Researcher: The target is the flagellar basal-body rod protein FlgF from Legionella, with this sequence: MDPVLYNSMNASQLDFYRQNILGHNMANINSPGFKADLFQAQSLYVTGSVQSSQAFAVTQPAGTDFSDGPLLTTGRDLDVAVLGNGWFVVQDTKGKEAFTKAGDFRVTENGMLVTGGNRPVIGDGGPISIPPAQRIEIGTDGTISIVPFDGPPSEVVVLDRLKLVKLKPEQIHKDVDGLMKLNRAGTVPSDASIRVVKGALEGSNVSPVEQMISMINSGQDFNARMRVIGAVDSNAQKLAQLLQL

The starting minibinder is: SPLLTHEEFIQELKDTEKEIKKETSDPDEQYEIMLKYLQGVDSYPPEKIKEYIELLKFLHENYRIAKAASQ

The predicted pose of the binder on its target:
């Protein structure tokens, strides 16, 4: 049995794959809590019934940069940032728990607390519902309080608490929906030590410097691409080929 | 003084990035500092340094275009 060997993944194919990652990262530079995608290319030898006389570059699934984005003060009452290694818990489209740094909350017509991406925010009792309220407050421990619409301004009612969890990068991965998911099935308990900042958001961690380092770390040789484009005199064609990085 | 290996240079870039992030969270300022650093490197092949400067400028231009489009 001859193994299926990827002996022909060339610099252009790797550059196209990188450009898809780059384009996605740049499209999300203003997305709250966005964690940049990383390109990881590894050389490996594929073993099988064929002799190991061939070496191949095999593109592995992209990793994620989980480093903190900048803290952005917005002054909006339902904007919340989580400090340290903490994460908000939300519900994905399949009804399962997922994790995010996106704290741009809003209340839907049905009274559901959601992120800007329309993901239900999870509290201690499941998805959080907000009744009609004059004011909504989120405390530094994630406690959600309201002043009821019909009540006096001094009547503060504790409604729920944000489920806040602490996760190590090796426990999670970024899924196709942009949410973090557990690598292994299970539940994560809330962590009472996590603190949040009201009136602020964690911004995207996308940066040109970090993306440069990520692309260089993948071991790519840009000189082969410069030889391909050396006779082209159009700035648009040169730019299009550079975007294939 | 010998040139750094690729792995050693990548580690130096990562360490430099960490120091830059301590000074500023502004990606435009981070770009200027990293550009100045790369222009001063003599521990890695100059052809590669030139290529990395071109890459950094390209990435920064795309960042500025995306930033302007979102405002």
């Amino acid at each position: 049995m001859d193994p299926v060997l990827y002996n022909s993944m060339n610099a252009s194919q790797l550059d196209f794959y990188r450009q898809n990652i780059l384009g996605h990262n740049m499209a999300n530079i203003n997305s709250p809590g966005f964690k940049a995608d990383l390109f990881q290319a590894q050389s490996l030898y594929v073993t099988g019934s064929v002799q190991s006389s061939q070496a191949f570059a095999v593109t592995q699934p992209a990793g994620t940069d989980f480093s903190d984005g900048p803290l952005l003060t917005t002054g909006r009452d339902l904007d919340v940032a989580v400090l340290g290694n903490g994460w908000f818990v939300v519900q994905d489209t399949k009804g399962k728990e997922a994790f995010t740094k996106a704290g741009d909350f809003r209340v839907t017509e049905n009274g559901m607390l959601v992120t800007g991406g329309n993901r239900p925010v999870i509290g201690d009792g499941g998805p959080i519902s907000i009744p009609p309220a004059q004011r909504i407050e989120i405390g530094t421990d994630g406690t959600i309080s309201i002043v009821p619409f019909d009540g006096p301004p001094s009547e503060v009612v504790v409604l729920d608490r944000l489920k806040l969890v602490k996760l190590k990068p090796e426990q999670i991965h970024k899924d196709v929906d942009g949410l973090m998911k557990l690598n292994r099935a299970g539940t994560v308990p809330s962590d009472a030590s996590i603190r949040v900042v009201k009136g602020a958001l964690e911004g995207s961690n996308v940066s040109p410097v970090e993306q440069m380092i990520s692309m260089i770390n993948s071991g790519q040789d840009f000189n082969a691409r410069m030889r391909v484009i050396g006779a082209v005199d159009s700035n648009a064609q040169k730019l299009a080929q550079l975007l294939q990085l | 003084s010998p040139l750094l290996t690729h792995e050693e240079f990548i580690q130096e870039l990562k360490d430099t990035e960490k120091e830059i992030k301590k000074e500023t969270s502004d990606p435009d300022e981070q770009y200027e500092i990293m550009l100045k650093y790369l222009q001063g490197v003599d521990s890695y092949p100059p052809e590669k340094i030139k290529e990395y400067i071109e890459l950094l400028k390209f990435l920064h231009e795309n960042y500025r275009i995306a930033k302007a489009a979102s405002q």

Modeller: All structures and outcomes here are computed predictions, not laboratory measurements.

Researcher: What do L13F and E17D do together in the binder's first helix?

Modeller: The mutant ranks far worse than the starting design. Binder Leu13 rests on target Ile213, whereas the bulkier phenylalanine also reaches Val209, Met212 and Ile216. Binder Asp17 keeps target Val209 but loses glutamate's packing against Glu210 and Ile213. The binder shifts, and its Met34 and Leu38 leave target Met212, perhaps displaced by the ring.

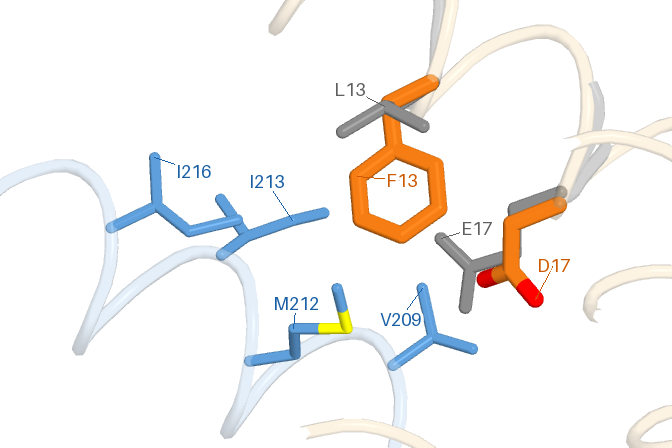
E17D and L13F near target Val209, Met212, Ile213 and Ile216, with the old binder laid onto the new pose, old side chains gray, new ones orange and target residues blue. Each close-up shows one of several predicted models, with close polar atoms joined by dashes; a bond that most other predictions lack is treated as absent in the text.

Researcher: How about K14S, in the same helix?

Modeller: It ranks about level with the parent sequence, which stays. Binder Lys14 only grazes target Ile213 and Asn217, and serine still grazes Ile213, so there seems little to lose.

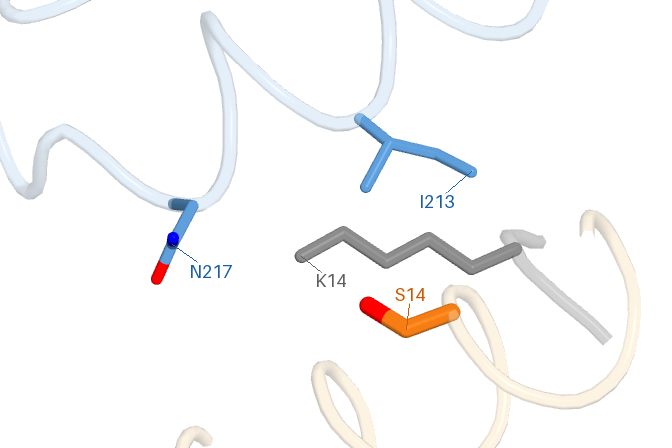
K14S beside target Ile213 and Asn217.

Researcher: And Y44F with L59N?

Modeller: This mutant scores far below the parent sequence, and the model cannot place it reliably. Binder Tyr44, in a loop, has no consistent target contact, but Leu59 in the third helix nestles among target Leu22, Pro208, Gln211, Met212 and Met215. A polar amide in that largely hydrophobic site is the likelier cause, though the edits are not separated.

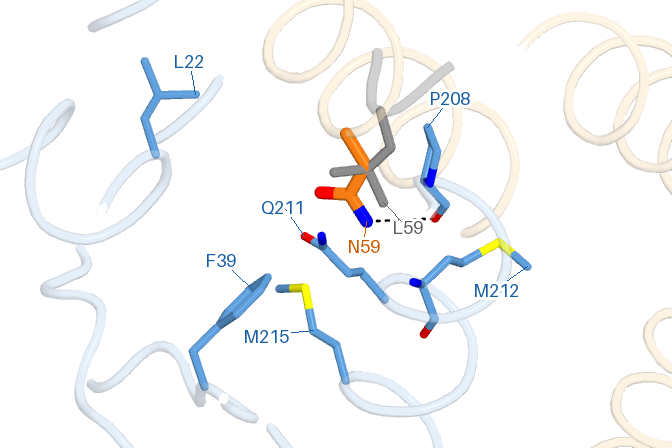
L59N with target Leu22, Pro208, Gln211, Met212 and Met215.

Researcher: What happens with M34R in the second helix?

Modeller: It ranks worse. Binder Met34 lies against target Val209 and Met212, while arginine trades Met212 for Pro208. The pose moves, taking binder Ile10 off target Ile216 and Asn217. A charged group probably sits poorly on this nonpolar surface.

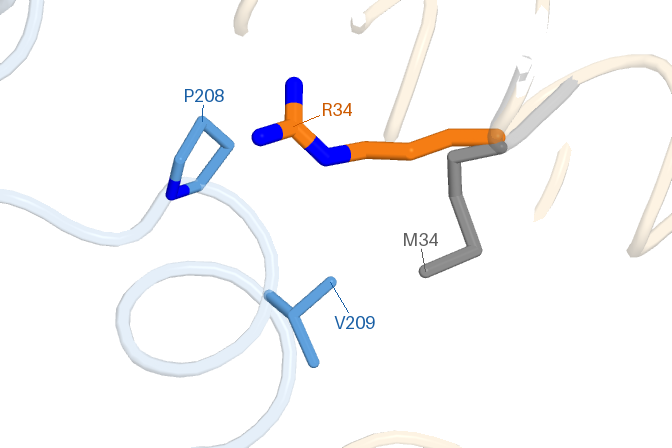
M34R near target Pro208 and Val209, with the old binder laid onto the new pose.

Researcher: What about L56A in the third helix?

Modeller: The mutant scores below the parent sequence. Binder Leu56 covers target Val209 and Met212, but alanine scarcely reaches Met212. As the binder moves, its Leu59 also loses target Leu22, Pro208 and Gln211, suggesting that Leu56 helps seat its neighbour.

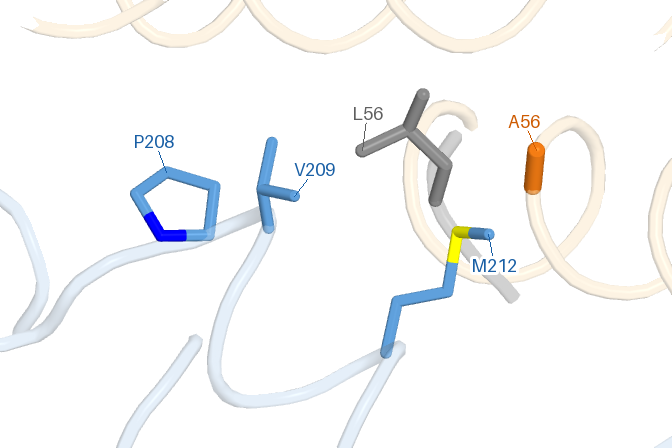
L56A with target Pro208, Val209 and Met212.

Researcher: How does E17D fare alongside Q30N?

Modeller: The ranking is essentially unchanged, so neither edit is kept. Binder Asp17 retains target Val209 and Ile213 and, like glutamate, sits near the negative charge of Glu210. In the binder's second helix, Gln30 skims target Ser207 and Val209, and asparagine skims only Val209. Shortening these side chains appears tolerable.

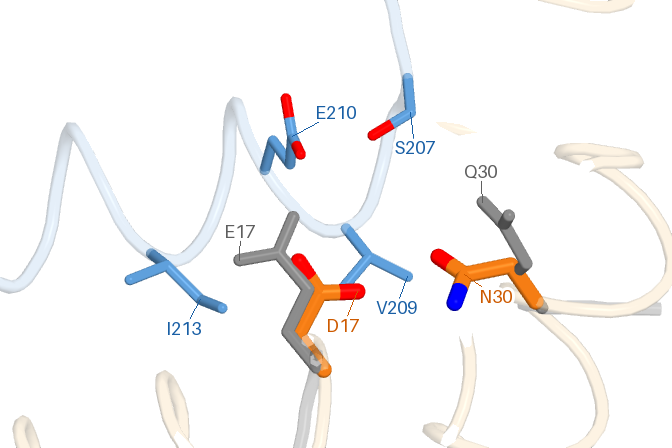
E17D and Q30N near target Ser207, Val209, Glu210 and Ile213.

Researcher: Suppose Y52A accompanies L59N, both in the third helix?

Modeller: That ranks far worse. Binder Tyr52 leans on target Ile216, which alanine hardly reaches. Binder Asn59 hydrogen-bonds to the backbone of target Pro208 but gives up leucine's contacts with Gln211, Met212 and Met215, and the pose shifts. Both edits remove hydrophobic surface, and the new bond apparently cannot compensate.

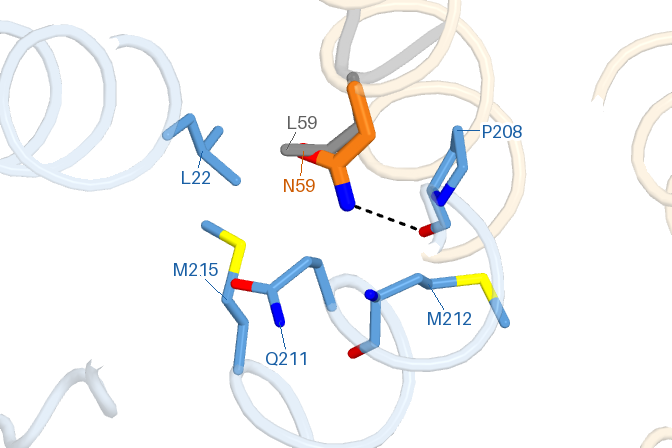
L59N among target Leu22, Pro208, Gln211, Met212 and Met215, with the old binder laid onto the new pose.

Researcher: What does L13F do alone?

Modeller: It scores far below the parent sequence, with no dependable placement on the target. Binder Leu13 fits against target Ile213, and a rigid ring may be too large there. This edit could therefore account for the earlier drop when paired with E17D.

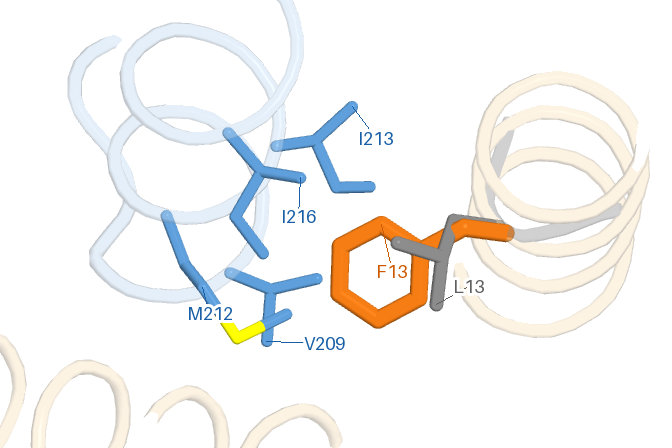
L13F near target Val209, Met212, Ile213 and Ile216, with the mutant laid onto the earlier design's pose.

Researcher: And I10V, L38D and K48Q together?

Modeller: They rank far worse, and the binder's position becomes uncertain. In the parent sequence, Ile10 meets target Ile216 and Asn217, Leu38 meets target Met212, and Lys48 has no lasting contact. Burying aspartate beside a methionine could be costly, but the smaller valine may contribute too.

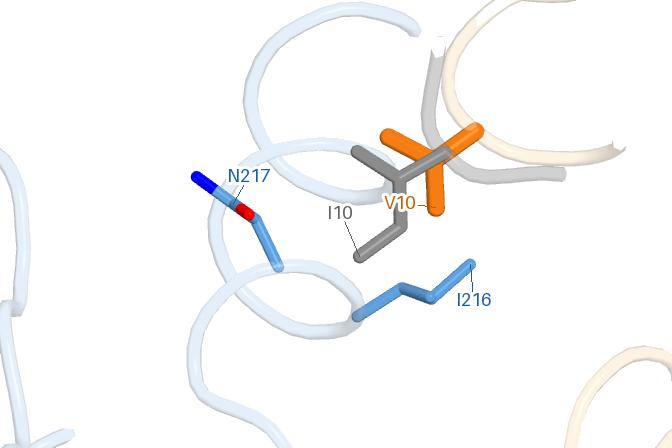
I10V beside target Ile216 and Asn217, with the mutant laid onto the earlier design's pose.

Researcher: Does Q30S change anything?

Modeller: It ranks about the same, and the parent sequence stays. Binder Gln30 brushes target Ser207 and Val209, and serine still brushes Val209. As with asparagine, the position looks peripheral.

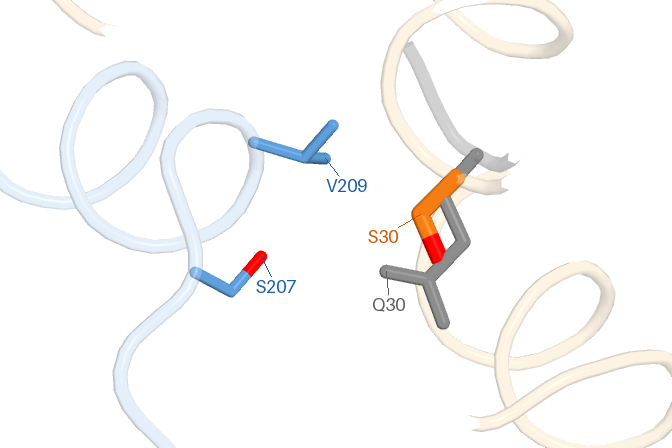
Q30S near target Ser207 and Val209.

Researcher: What about H60Y with N62L in the third helix?

Modeller: This mutant ranks better and becomes the parent sequence. Binder Tyr60 rests on target Pro208, as histidine does. Binder Asn62 hardly meets target Met26, whereas leucine settles against it, although binder Tyr63 loses that contact. Binder Leu56 also gains target Pro208. Better nonpolar coverage plausibly helps, but neither edit can be credited alone.

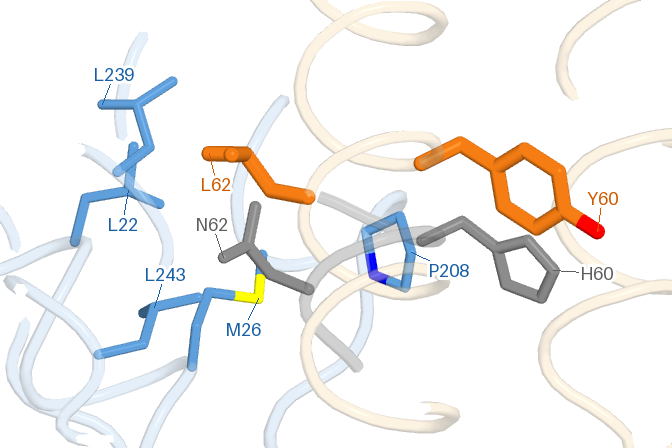
N62L and H60Y with target Leu22, Met26 and Pro208.

Researcher: How do K21Y and Y52D compare with that?

Modeller: They score below it. Binder Lys21, in the first helix, now only skims target Ser67, and tyrosine there hydrogen-bonds to Ser207. Binder Asp52 still touches target Ile216, but a carboxylate is a poorer partner for isoleucine than an aromatic ring, which may outweigh the added bond.

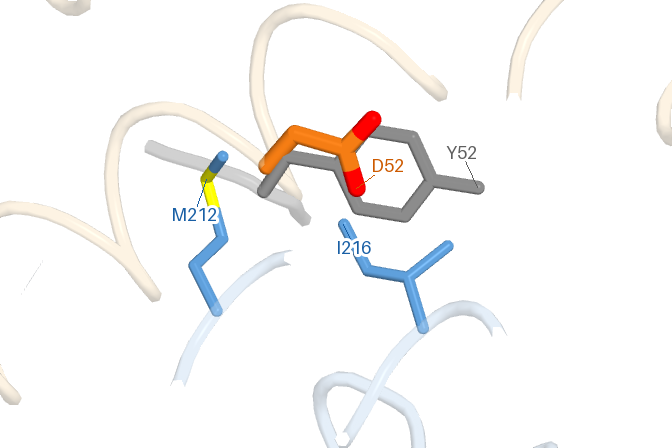
Y52D beside target Met212 and Ile216.

Researcher: And the combination of E17W, F58D and A66Y?

Modeller: It scores above the parent sequence, and all three edits carry forward. Binder Trp17 keeps glutamate's contacts with target Val209, Glu210 and Ile213, adds Ser207, and hydrogen-bonds to Glu210, plausibly suiting that acidic neighbour better. In the third helix, Tyr66 extends alanine's contacts with target Met26 and Ile29 to Ala27. Binder Asp58 loses phenylalanine's contacts with target Phe222 and Met226, so it may simply be a passenger.

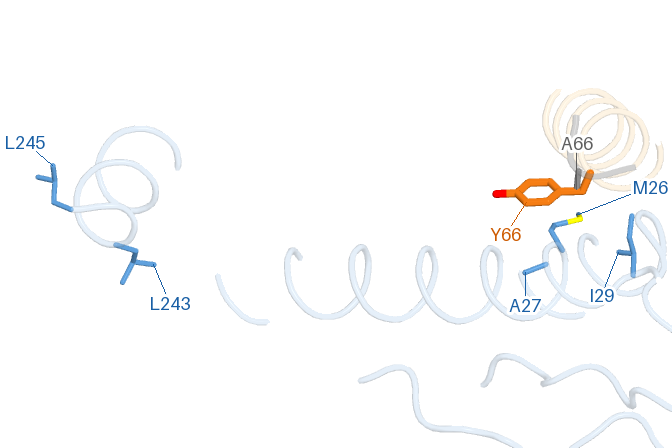
A66Y with target Met26, Ala27 and Ile29.

Researcher: What does L59I do?

Modeller: It ties, roughly, with the parent sequence and is not kept. Binder Ile59 retains leucine's contacts with target Leu22, Pro208, Gln211 and Met212, losing Met215. Hydrophobic character may matter more here than exact branching.

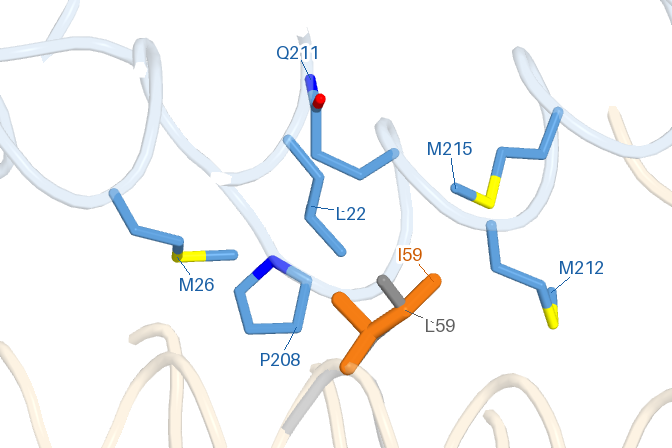
L59I among target Leu22, Pro208, Gln211, Met212 and Met215, with the old binder laid onto the new pose.

Researcher: How about Y63R, a turn further along?

Modeller: The mutant ranks far worse. Here binder Tyr63 spans target Met26, Ile29 and Pro208, and arginine misses Met26. Binder Leu59 also loses target Leu22, Lys67 loses target Ile29, and Trp17 loses its hydrogen bond to target Glu210. This nonpolar patch seems to prefer a ring to a flexible, charged chain.

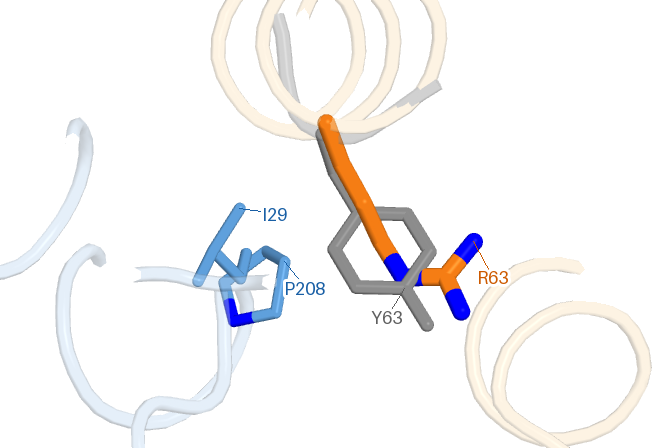
Y63R near target Ile29 and Pro208, with the old binder laid onto the new pose.

Researcher: What about Y52M, L55H and Y66I, all in that helix?

Modeller: Together they rank worse. Binder Met52 keeps tyrosine's contact with target Ile216. Binder Leu55 lies on target Met212 and Met215, which histidine leaves for Phe222, and Ile66 trades target Ala27 for Leu239 and Leu243. The pose shifts and gains polar contacts, but binder Met34 loses target Met212 and Leu59 loses Met215. Uncovering those methionines may explain the drop, though no edit is isolated.

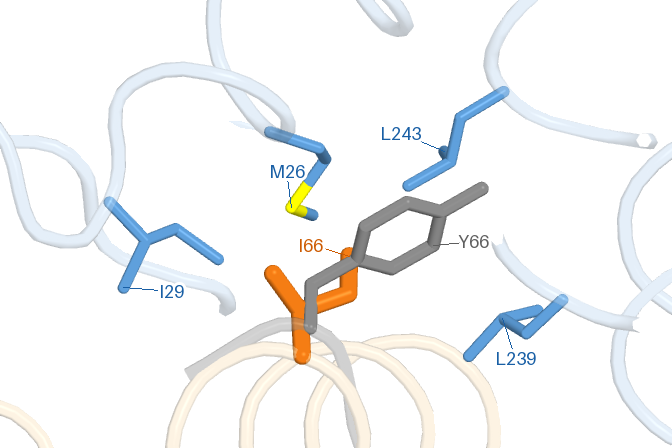
Y66I with target Met26, Ile29, Leu239 and Leu243, with the old binder laid onto the new pose.

Researcher: And K14R in the first helix?

Modeller: It ranks better and is kept. In this parent sequence, Lys14 rests against target Ile213, while arginine hydrogen-bonds to Asn217. Binder Ala69 also gains target Leu239. Since serine makes little difference in the starting design, the benefit probably reflects arginine's reach and hydrogen-bond donors.

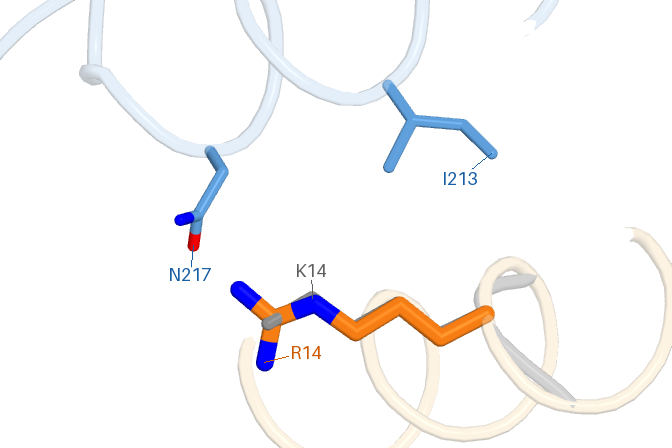
K14R beside target Ile213 and Asn217, with the old binder laid onto the new pose.

Researcher: Which design is best overall?

Modeller: The one carrying K14R, E17W, F58D, H60Y, N62L and A66Y, which ranks far better than the start and has a confidently predicted interface: SPLLTHEEFIQELRDTWKEIKKETSDPDEQYEIMLKYLQGVDSYPPEKIKEYIELLKDLYELYRIYKAASQ

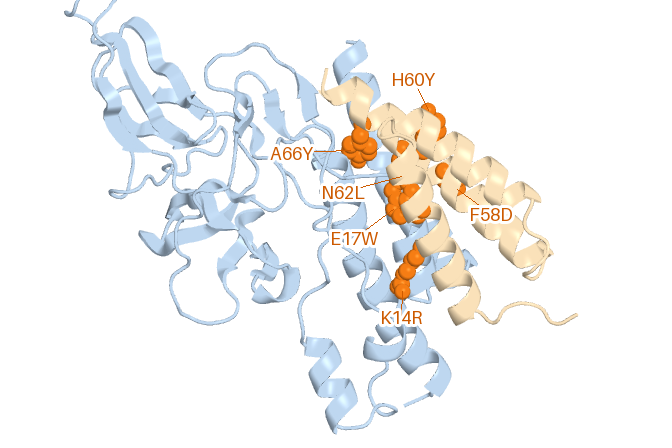
The final complex, with the target pale blue, the binder pale orange and side chains that differ from the start as orange spheres.

Researcher: What does this target want from a binder?

Modeller: The predictions favor hydrophobic coverage of the target helix running from Pro208 to Ile216. Binder Ile10, Leu13, Met34, Leu38, Tyr52, Leu55, Leu56 and Leu59 supply it, with isoleucine also tolerated at 59. Binder Tyr60, Leu62, Tyr63 and Tyr66 extend the coverage across target Pro208, Met26 and Ile29, and in the final model Leu62 and Tyr66 also reach target Val232.

At the rim, the predictions favor large hydrogen-bond donors: binder Arg14 for target Asn217 and, less certainly, Trp17 for target Glu210. Binder position 30 accepts smaller polar residues. They disfavor phenylalanine at binder position 13, alanine at 56 and arginine at 34 or 63. Combined edits also warn against polar or charged side chains at 38, 52, 55 and 59, where nonpolar packing appears to matter most.